# Mutating a minibinder against a cupin domain protein

The target was a cupin domain-containing protein from Hyphomicrobiales.

Target sequence: MPDTLFDWDKIEPRTVIPGFHGRFIHSGAMTFVLWRIEAGAALPLHSHPHEQVVHQFEGELEVTVNGLTTVLKPGMVAVVPPNTAHSGRALTECRTMDVFHPLREDYRTGAPSVLQQAMAE

Starting binder sequence: MIEKAKKYIKRLEEDLEFAEFVLKNIDDKDKLKEILEEQEKRYNYPVKEKLDNGDLEKLKKELRFFAKISALDSEIEIKVYKKKLEELEKEEQ

The two are predicted to dock like this:
């Protein structure tokens, strides 16, 4: 049976790529990642089949979706449709939550994620 | 349910095929236009902005990275969803 109650404070962060330190929760259908993103850290332009919702809690995160750039400030939310080119850059240190549907299998296994594998070259 | 899974797998297989085409052909001058047009169509990639502002070799590097991500994601999702489809088809029997 899947767990139904989680506490972010009891989950150890892991570094996925330089400057991105995430805590992970997987439900039956979704993946939640609570990020601490270092100022200046960036994620290159990419896409994935998952819909992604970016919820900004602290700091300013520059997000580009469909070639349109917006700065997410605390309280703002961005929706990235499936298969849509997007990128991000932290203007300050950020606390940000990503929600993916369907579940990110590469994050669930704990093995090197797709991002880690692609950047290791 | 079954039809949704099949459609999802089909798109993933198309994405994987395109990603492999990009990785194989990105240095082929005769294929570059086709690659850029499909990239924009499939992903809303900002091709015009990149061409107007960019170093071509930088754009190729970015496209290789994009394609590698897409291939890796597609491979994982195809495996997961083909197994899911198999189970759904057994339940109908």
């Amino acid at each position: 049976m899947p767990d139904t109650l989680f506490d972010w404070d009891k989950i150890e962060p892991r570094t996925v790529i330089p400057g991105f330190h995430g805590r992970f929760i997987h439900s039956g259908a979704m993946t939640f990642v609570l990020w601490r993103i270092e100022a200046g850290a960036a994620l290159p332009l990419h896409s994935h089949p998952h819909e992604q919702v970016v919820h900004q809690f602290e700091g300013e995160l520059e997000v580009t979706v469909n070639g349109l750039t917006t700065v997410l400030k605390p309280g703002m939310v961005a929706v990235v449709p499936p298969n849509t080119a997007h990128s991000g850059r932290a203007l300050t240190e950020c606390r940000t939550m990503d929600v993916f549907h369907p579940l990110r299998e590469d994050y669930r296994t704990g093995a090197p994620s797709v991002l880690q594998q692609a950047m290791a070259e | 349910m079954i039809e949704k899974a099949k459609k999802y797998i089909k798109r993933l297989e198309e994405d994987l095929e395109f990603a492999e085409f990009v990785l194989k052909n990105i240095d082929d001058k005769d294929k570059l236009k086709e690659i850029l047009e499909e990239q924009e169509k499939r992903y809303n990639y900002p091709v015009k902005e990149k061409l107007d502002n960019g170093d071509l070799e930088k754009l190729k590097k970015e496209l290789r990275f994009f394609a590698k991500i897409s291939a890796l994601d597609s491979e994982i999702e195809i495996k997961v969803y083909k197994k899911k489809l198999e189970e759904l088809e057994k339940e109908e029997q």

Every structure and every change in binding described here was predicted, not measured.

Trial 1. R11->H + K50->Y versus the reference (the best design so far, initially the starting binder) gave a large predicted binding advantage to the reference. In helix 1, R11 had rested against target N83, and histidine made a hydrogen bond there instead. Position 50, in helix 3, only grazed target L45 with either side chain. Elsewhere, binder N44 lost its hydrogen bond to target N66, so one polar contact came at the price of another.

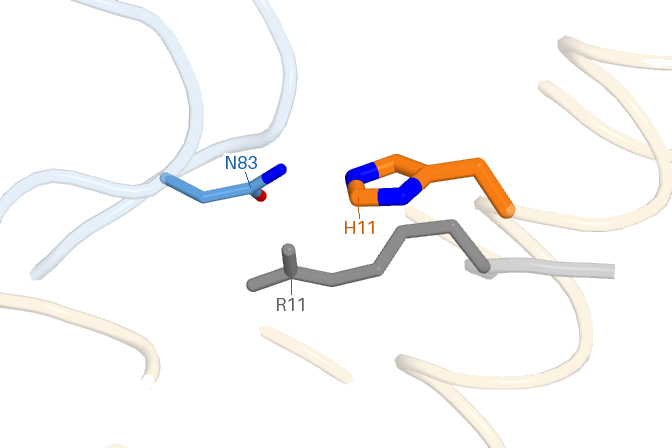
R11->H beside target N83, with the old side chain gray, the new one orange and target residues blue. Here and below, any dashes link polar atoms that lie close in one sampled model; the text goes by what most predictions agree on, which may be fewer bonds.

Trial 2. Y43->F + F65->M was predicted to be affinity-reducing. Position 43, in helix 2, kept its backbone hydrogen bond with target A85 but stopped packing against target N83. In helix 4, F65 had lain across target P44, A118 and M119, whereas methionine missed M119, perhaps because a flexible chain covers that surface less fully than a ring. Binder N44 again lost its hydrogen bond.

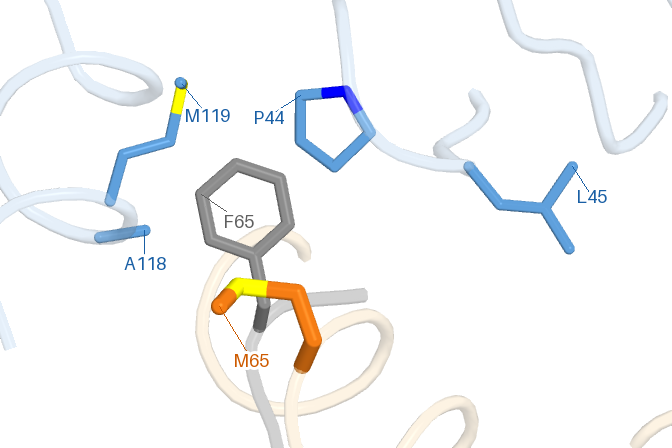
F65->M with target P44, L45, A118 and M119.

Trial 3. R11->L + R42->F in the binder, compared with the reference, produced much looser predicted binding. R11 had leaned on target N83, which R42 in helix 2 only brushed. Both mutations replaced a positive charge with a hydrophobic group near a polar amide, a plausible mismatch. The variant could not be placed reliably on the target, however, so its contacts offered no explanation.

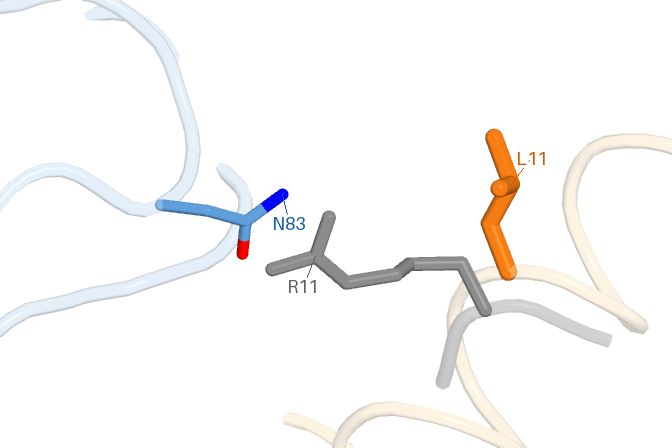
R11->L near target N83, with the variant laid onto the reference's pose.

Trial 4. For N44->S + F65->K, the model expected binding to fall sharply. Serine, in the loop after helix 2, still touched target N66 but lacked the hydrogen bond that the longer asparagine had made. K65 kept target P44 and let go of A118 and M119, nonpolar residues that probably had little to offer a charged tip. Binder Y8 and D73 also came away from target P49.

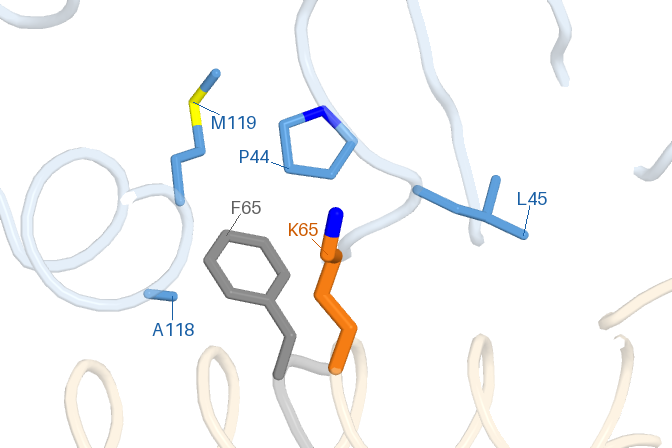
F65->K alongside target P44, L45, A118 and M119.

Trial 5. R11->M + K68->Q was expected to weaken binding greatly. Methionine hardly reached target N83, although binder D15 picked up a hydrogen bond to it. In helix 4, K68 had packed against target A118 and E121 and formed a salt bridge with the latter. Glutamine offered only a hydrogen bond to E121. Losing the charge pair may have mattered, but its cost could not be separated from that of losing R11.

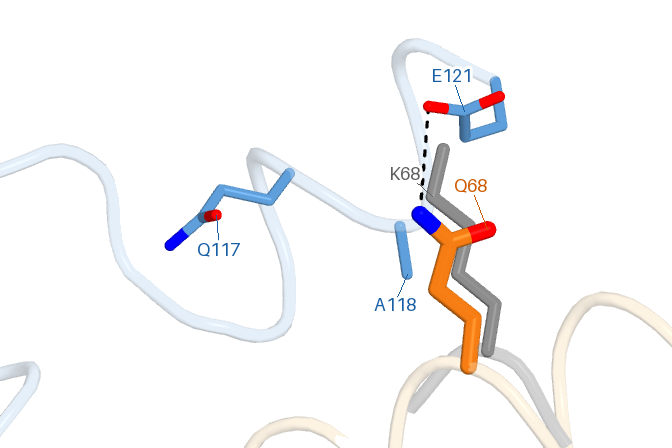
K68->Q with target Q117, A118 and E121.

Trial 6. Y43->T + F65->Y, set against the reference, left the reference far ahead in predicted binding. No trustworthy arrangement of the complex emerged, so any reason was tentative. Threonine put a short, branched side chain where the binder's backbone had bonded to target A85, while tyrosine added a hydroxyl to a ring that had faced nonpolar target P44, A118 and M119.

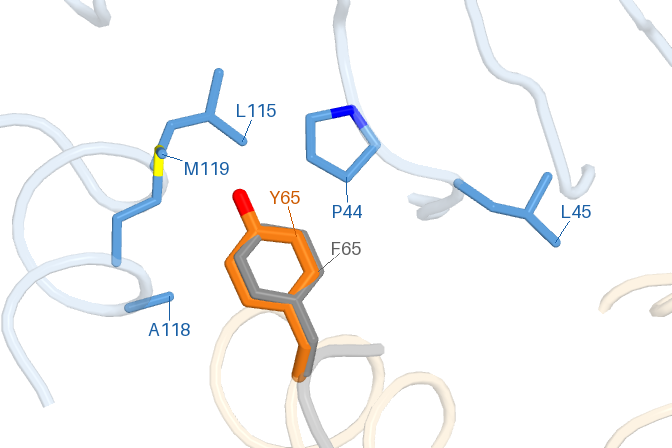
F65->Y among target P44, L45, L115, A118 and M119.

Trial 7. I69->M + L72->W was computed to be strongly affinity-reducing. Both helix 4 positions kept their partners: target H46, V114, L115 and A118 for position 69, and target V114 and Q117 for position 72. Binder I76 even gained contact with target D106. The contacts did not explain the loss, though longer or bulkier side chains can touch the same neighbors while fitting them less well.

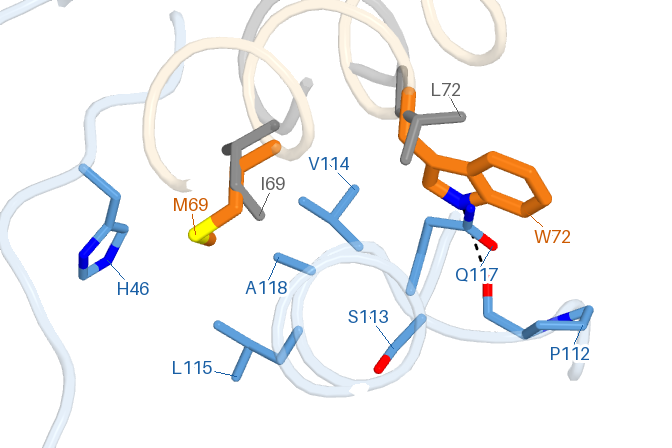
I69->M + L72->W with target residues including H46, V114, L115, Q117 and A118.

Trial 8. F65->E + D73->E produced looser modelled binding than the reference. E65 found no stable partner, abandoning the nonpolar patch that phenylalanine had covered. Further along helix 4, D73 had touched target P49 and V114 while sitting near the like-charged target D106. Glutamate kept V114 and formed a salt bridge with target R104. The binder also shifted, and its P46 left target L45, so the new salt bridge came with losses elsewhere.

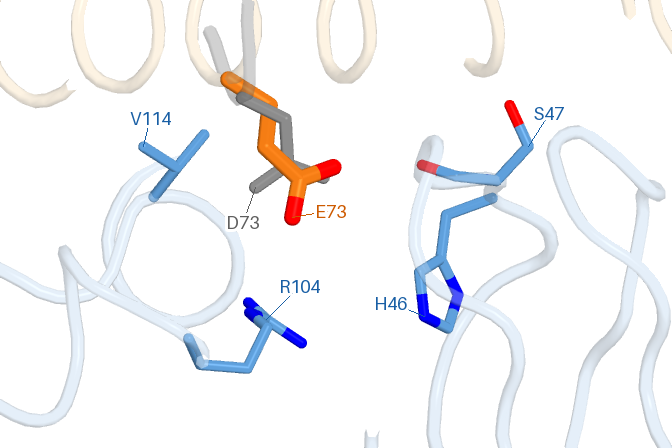
D73->E with target H46, S47, R104 and V114, the old binder laid onto the new pose.

Trial 9. For D73->K + V80->L, the model expected binding to drop steeply. Lysine might seem a natural partner for target D106, and leucine only modestly enlarged the helix 4 valine that had rested on target E105. Yet the variant had no dependable docked position, leaving the cause unclear. Reversing an unfavorable charge was not enough, at least in this combination.

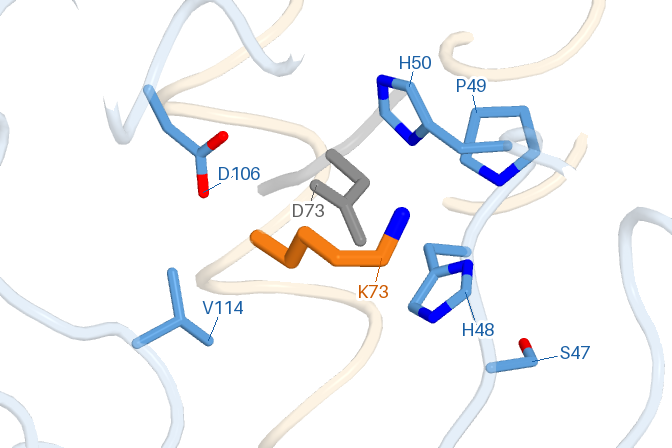
D73->K near target S47, H48, P49, H50, D106 and V114.

Trial 10. Y45->R + K68->F was expected to weaken binding severely. The pair removed both the loop tyrosine that had lain against target L45 and A85 and the lysine that had paired with target E121. That would put a charge by a nonpolar surface and a nonpolar ring by a charge. Either could have hurt, but the modelled complex was too uncertain to tell.

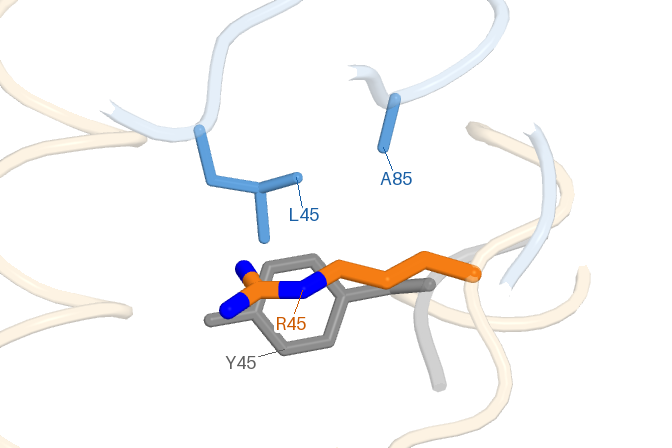
Y45->R beside target L45 and A85.

Trial 11. E40->K + K68->R versus the reference gave the predicted binding advantage to the variant. Arginine preserved the packing against target A118 and E121 and the salt bridge to E121, while binder I76 gained contact with target D106. Position 40, in helix 2, had no lasting target contact before or after. Arginine's broader charged group or the binder's more positive charge may have helped, but neither mutation was tested alone. Both were carried forward in the new reference.

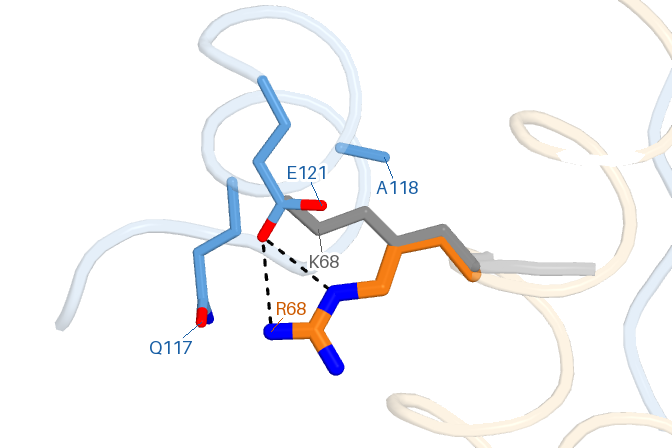
K68->R with target Q117, A118 and E121.

Trial 12. F65->L + E77->Q was predicted to be affinity-reducing. Leucine still reached target P44, A118 and M119. In helix 4, E77 had hydrogen-bonded to target H50, and glutamine turned to target D106 instead. Meanwhile binder R68 lost its salt bridge and binder I69 lost target V114, suggesting that these mild-looking substitutions altered how the helix sat.

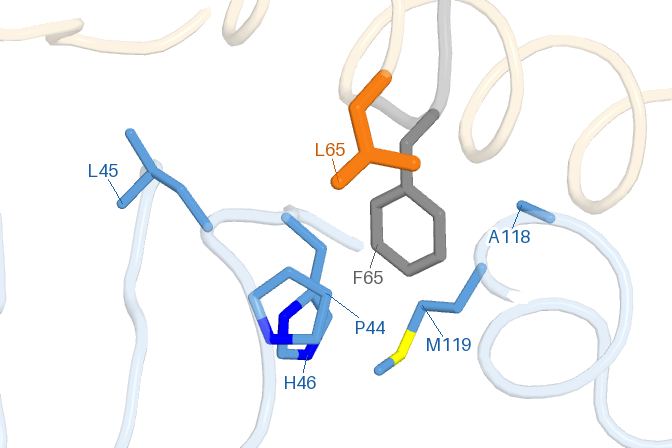
F65->L among target P44, L45, H46, A118 and M119.

Trial 13. L72->F + E77->Y, compared with the reference, produced far looser predicted binding. F72 kept leucine's partners, target V114 and Q117. Y77 retained a hydrogen bond to target H50, added packing against target P49 and E105, and bonded to the backbone of target L103 and E105. Binder Y8 lost target P49, and binder I76 lost target D106. The richer contacts at position 77 did not account for the result, and the added rings may have been hard to accommodate.

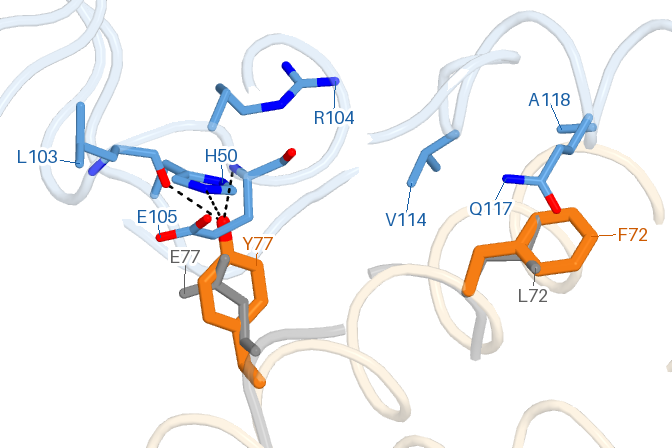
L72->F + E77->Y with target residues including H50, L103, E105, V114 and Q117.

Trial 14. For P46->Y + L72->Y, the model expected binding to fall a long way. Proline had touched target L45 and may have stiffened the binder's loop, while leucine had fitted against target V114 and Q117. The new contacts could not be read with confidence. Like tryptophan and phenylalanine before it, tyrosine at position 72 accompanied a large loss, though each came with another mutation.

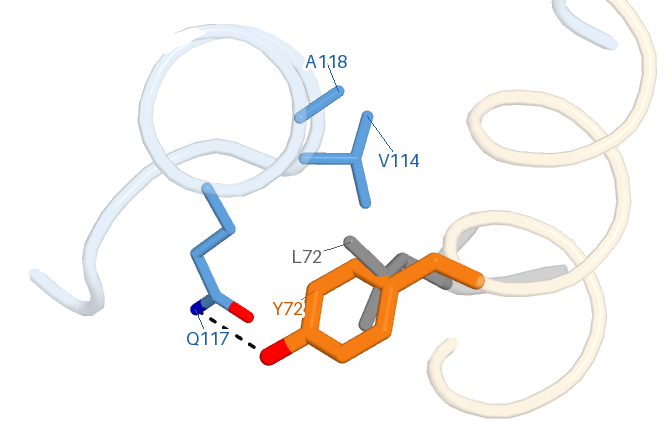
L72->Y beside target V114, Q117 and A118.

Trial 15. Y8->P + Y43->F was expected to leave binding about as it was. In helix 1, Y8 had touched target P49 and P102, and proline held on to neither. F43 kept both the packing against target N83 and the backbone hydrogen bond with target A85. The ring at position 8 and the hydroxyl at 43 therefore seemed dispensable, which cast suspicion on F65->M in trial 2. The reference stayed unchanged.

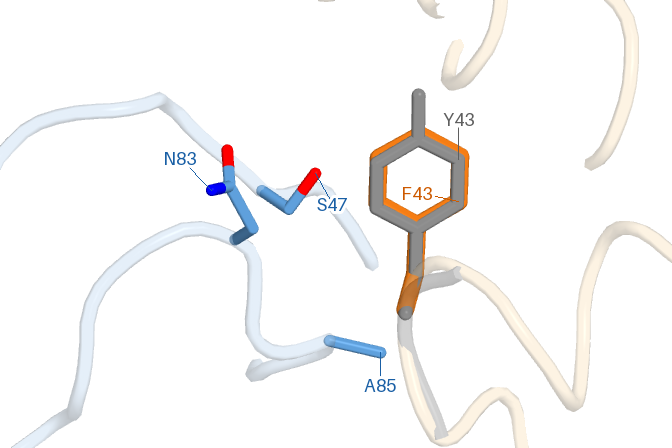
Y43->F with target S47, N83 and A85.

Trial 16. Y8->K + F66->D versus the reference was roughly a tie in predicted binding. Position 8 again lost its target contacts. In helix 4, F66 had packed against target L45, H46, S47 and A85. Aspartate kept H46 and hydrogen-bonded to the side chain and backbone of S47, while binder Y43, Y45 and F65 gained contacts nearby. These additions may have made up for the missing ring. Neither mutation was kept.

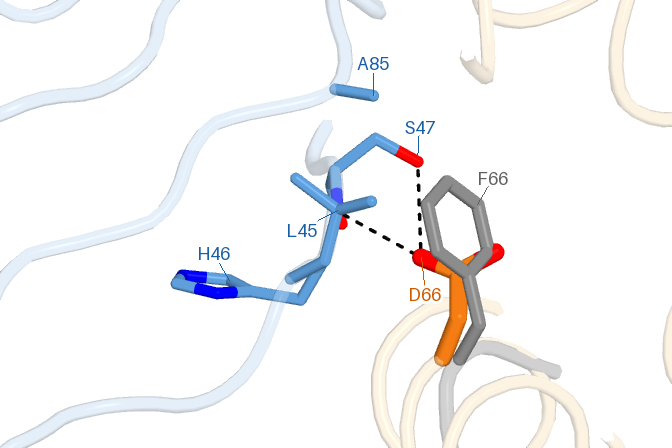
F66->D with target L45, H46, S47 and A85.

Trial 17. I69->V + D73->N was computed to be affinity-enhancing. The smaller valine stayed on target H46 and V114 but gave up L115 and A118. Asparagine kept aspartate's contacts with target P49 and V114 without placing a negative charge near target D106. Relief of that repulsion was a plausible reason, although valine could also have contributed. The gain came even as binder E77 lost its hydrogen bond to target H50, and both mutations entered the reference.

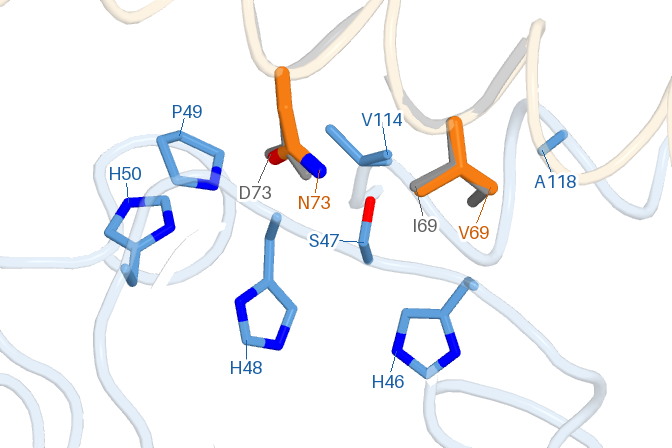
I69->V + D73->N with target residues including H46, P49, H50, V114 and A118.

Trial 18. Y8->L + V69->L produced much looser modelled binding than the reference. L8 lost touch with target P49. L69 regained target L115 and A118, and binder E77 recovered its hydrogen bond to target H50, so the contacts alone did not explain the decline. Because earlier variants had tolerated losing Y8, leucine's shape at position 69 was the likelier cause: unlike valine and isoleucine, it does not branch next to the backbone.

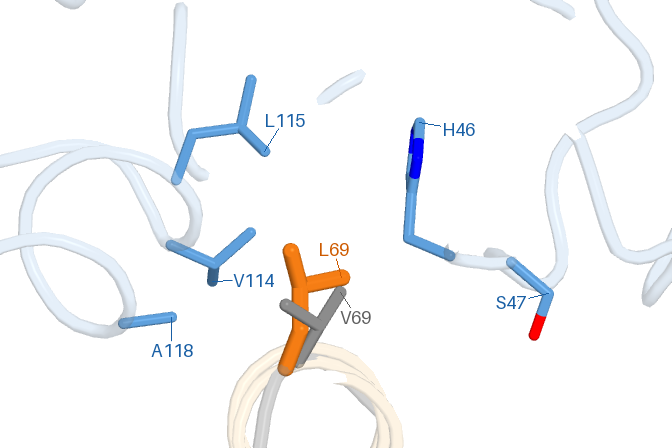
V69->L among target H46, S47, V114, L115 and A118.

Trial 19. For D15->Y + F66->L, the model expected binding to fall heavily. In helix 1, D15 had only skimmed target N83, whereas tyrosine packed against target P49 and N83 and may have displaced binder R11, which lost N83. L66 kept target L45, H46 and A85 but missed S47. The hydrogen bonds from binder Y43 to target A85 and from binder N44 to target N66 also disappeared, suggesting that this edge of the interface had been unsettled.

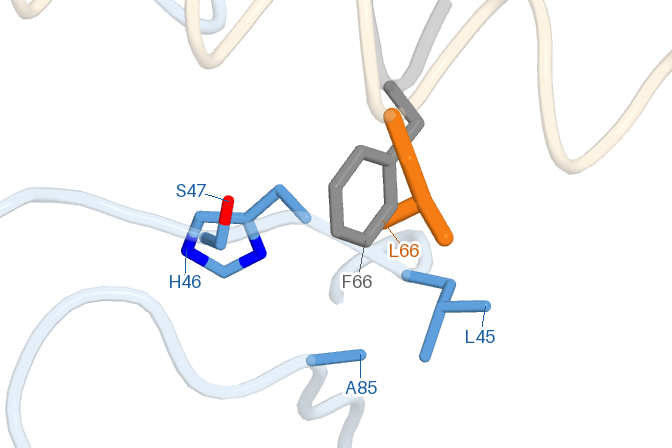
F66->L beside target L45, H46, S47 and A85.

The best design overall came from trial 17 and carried E40->K + K68->R + I69->V + D73->N. It was predicted to bind far better than the starting binder, and its interface was modelled with confidence.

Final sequence: MIEKAKKYIKRLEEDLEFAEFVLKNIDDKDKLKEILEEQKKRYNYPVKEKLDNGDLEKLKKELRFFARVSALNSEIEIKVYKKKLEELEKEEQ

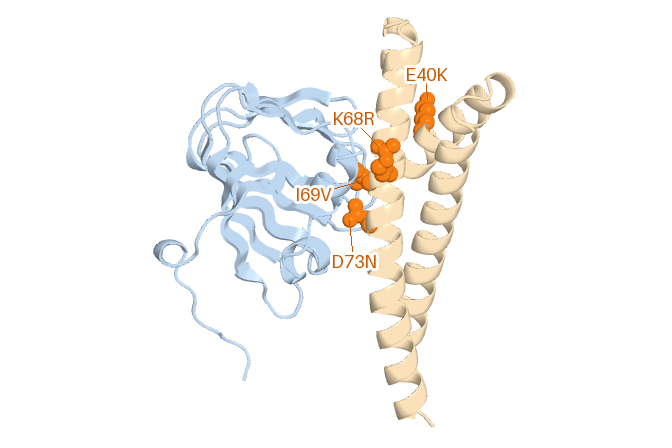
The whole final complex, with the target pale blue, the binder pale orange and the side chains that differ from the start as orange spheres.

The predictions favored a binder that laid helix 4 along the target with closely fitted side chains. That meant phenylalanine at 65 over target P44, A118 and M119, a positive residue at 68 beside target E121, valine or isoleucine at 69 against target H46 and V114, and leucine at 72 on target V114 and Q117. Neutral asparagine suited 73, by target P49 and near the acidic target D106. Binder I76 and V80 on target E105, and binder E77 on target H50, completed that face. Position 66 accepted either a phenylalanine packed around target H46 and S47 or an aspartate hydrogen-bonded to S47.

Beyond that helix, the favored design kept an aromatic residue at 43 with its backbone bonded to target A85, binder N44 bonded to target N66, and binder Y45 and P46 against target L45. In helix 1, R11 met target N83 and L12 met target P49, while Y8 appeared replaceable.

Since mutations always came in pairs, these preferences remained inferences. With that caution, the predictions argued against replacing binder F65 or R11, removing the positive charge at 68, putting leucine or methionine at 69, aromatic rings at 72 or long charged side chains at 73. They favored modest adjustments of size and charge over extra bulk, even when that bulk touched more of the target.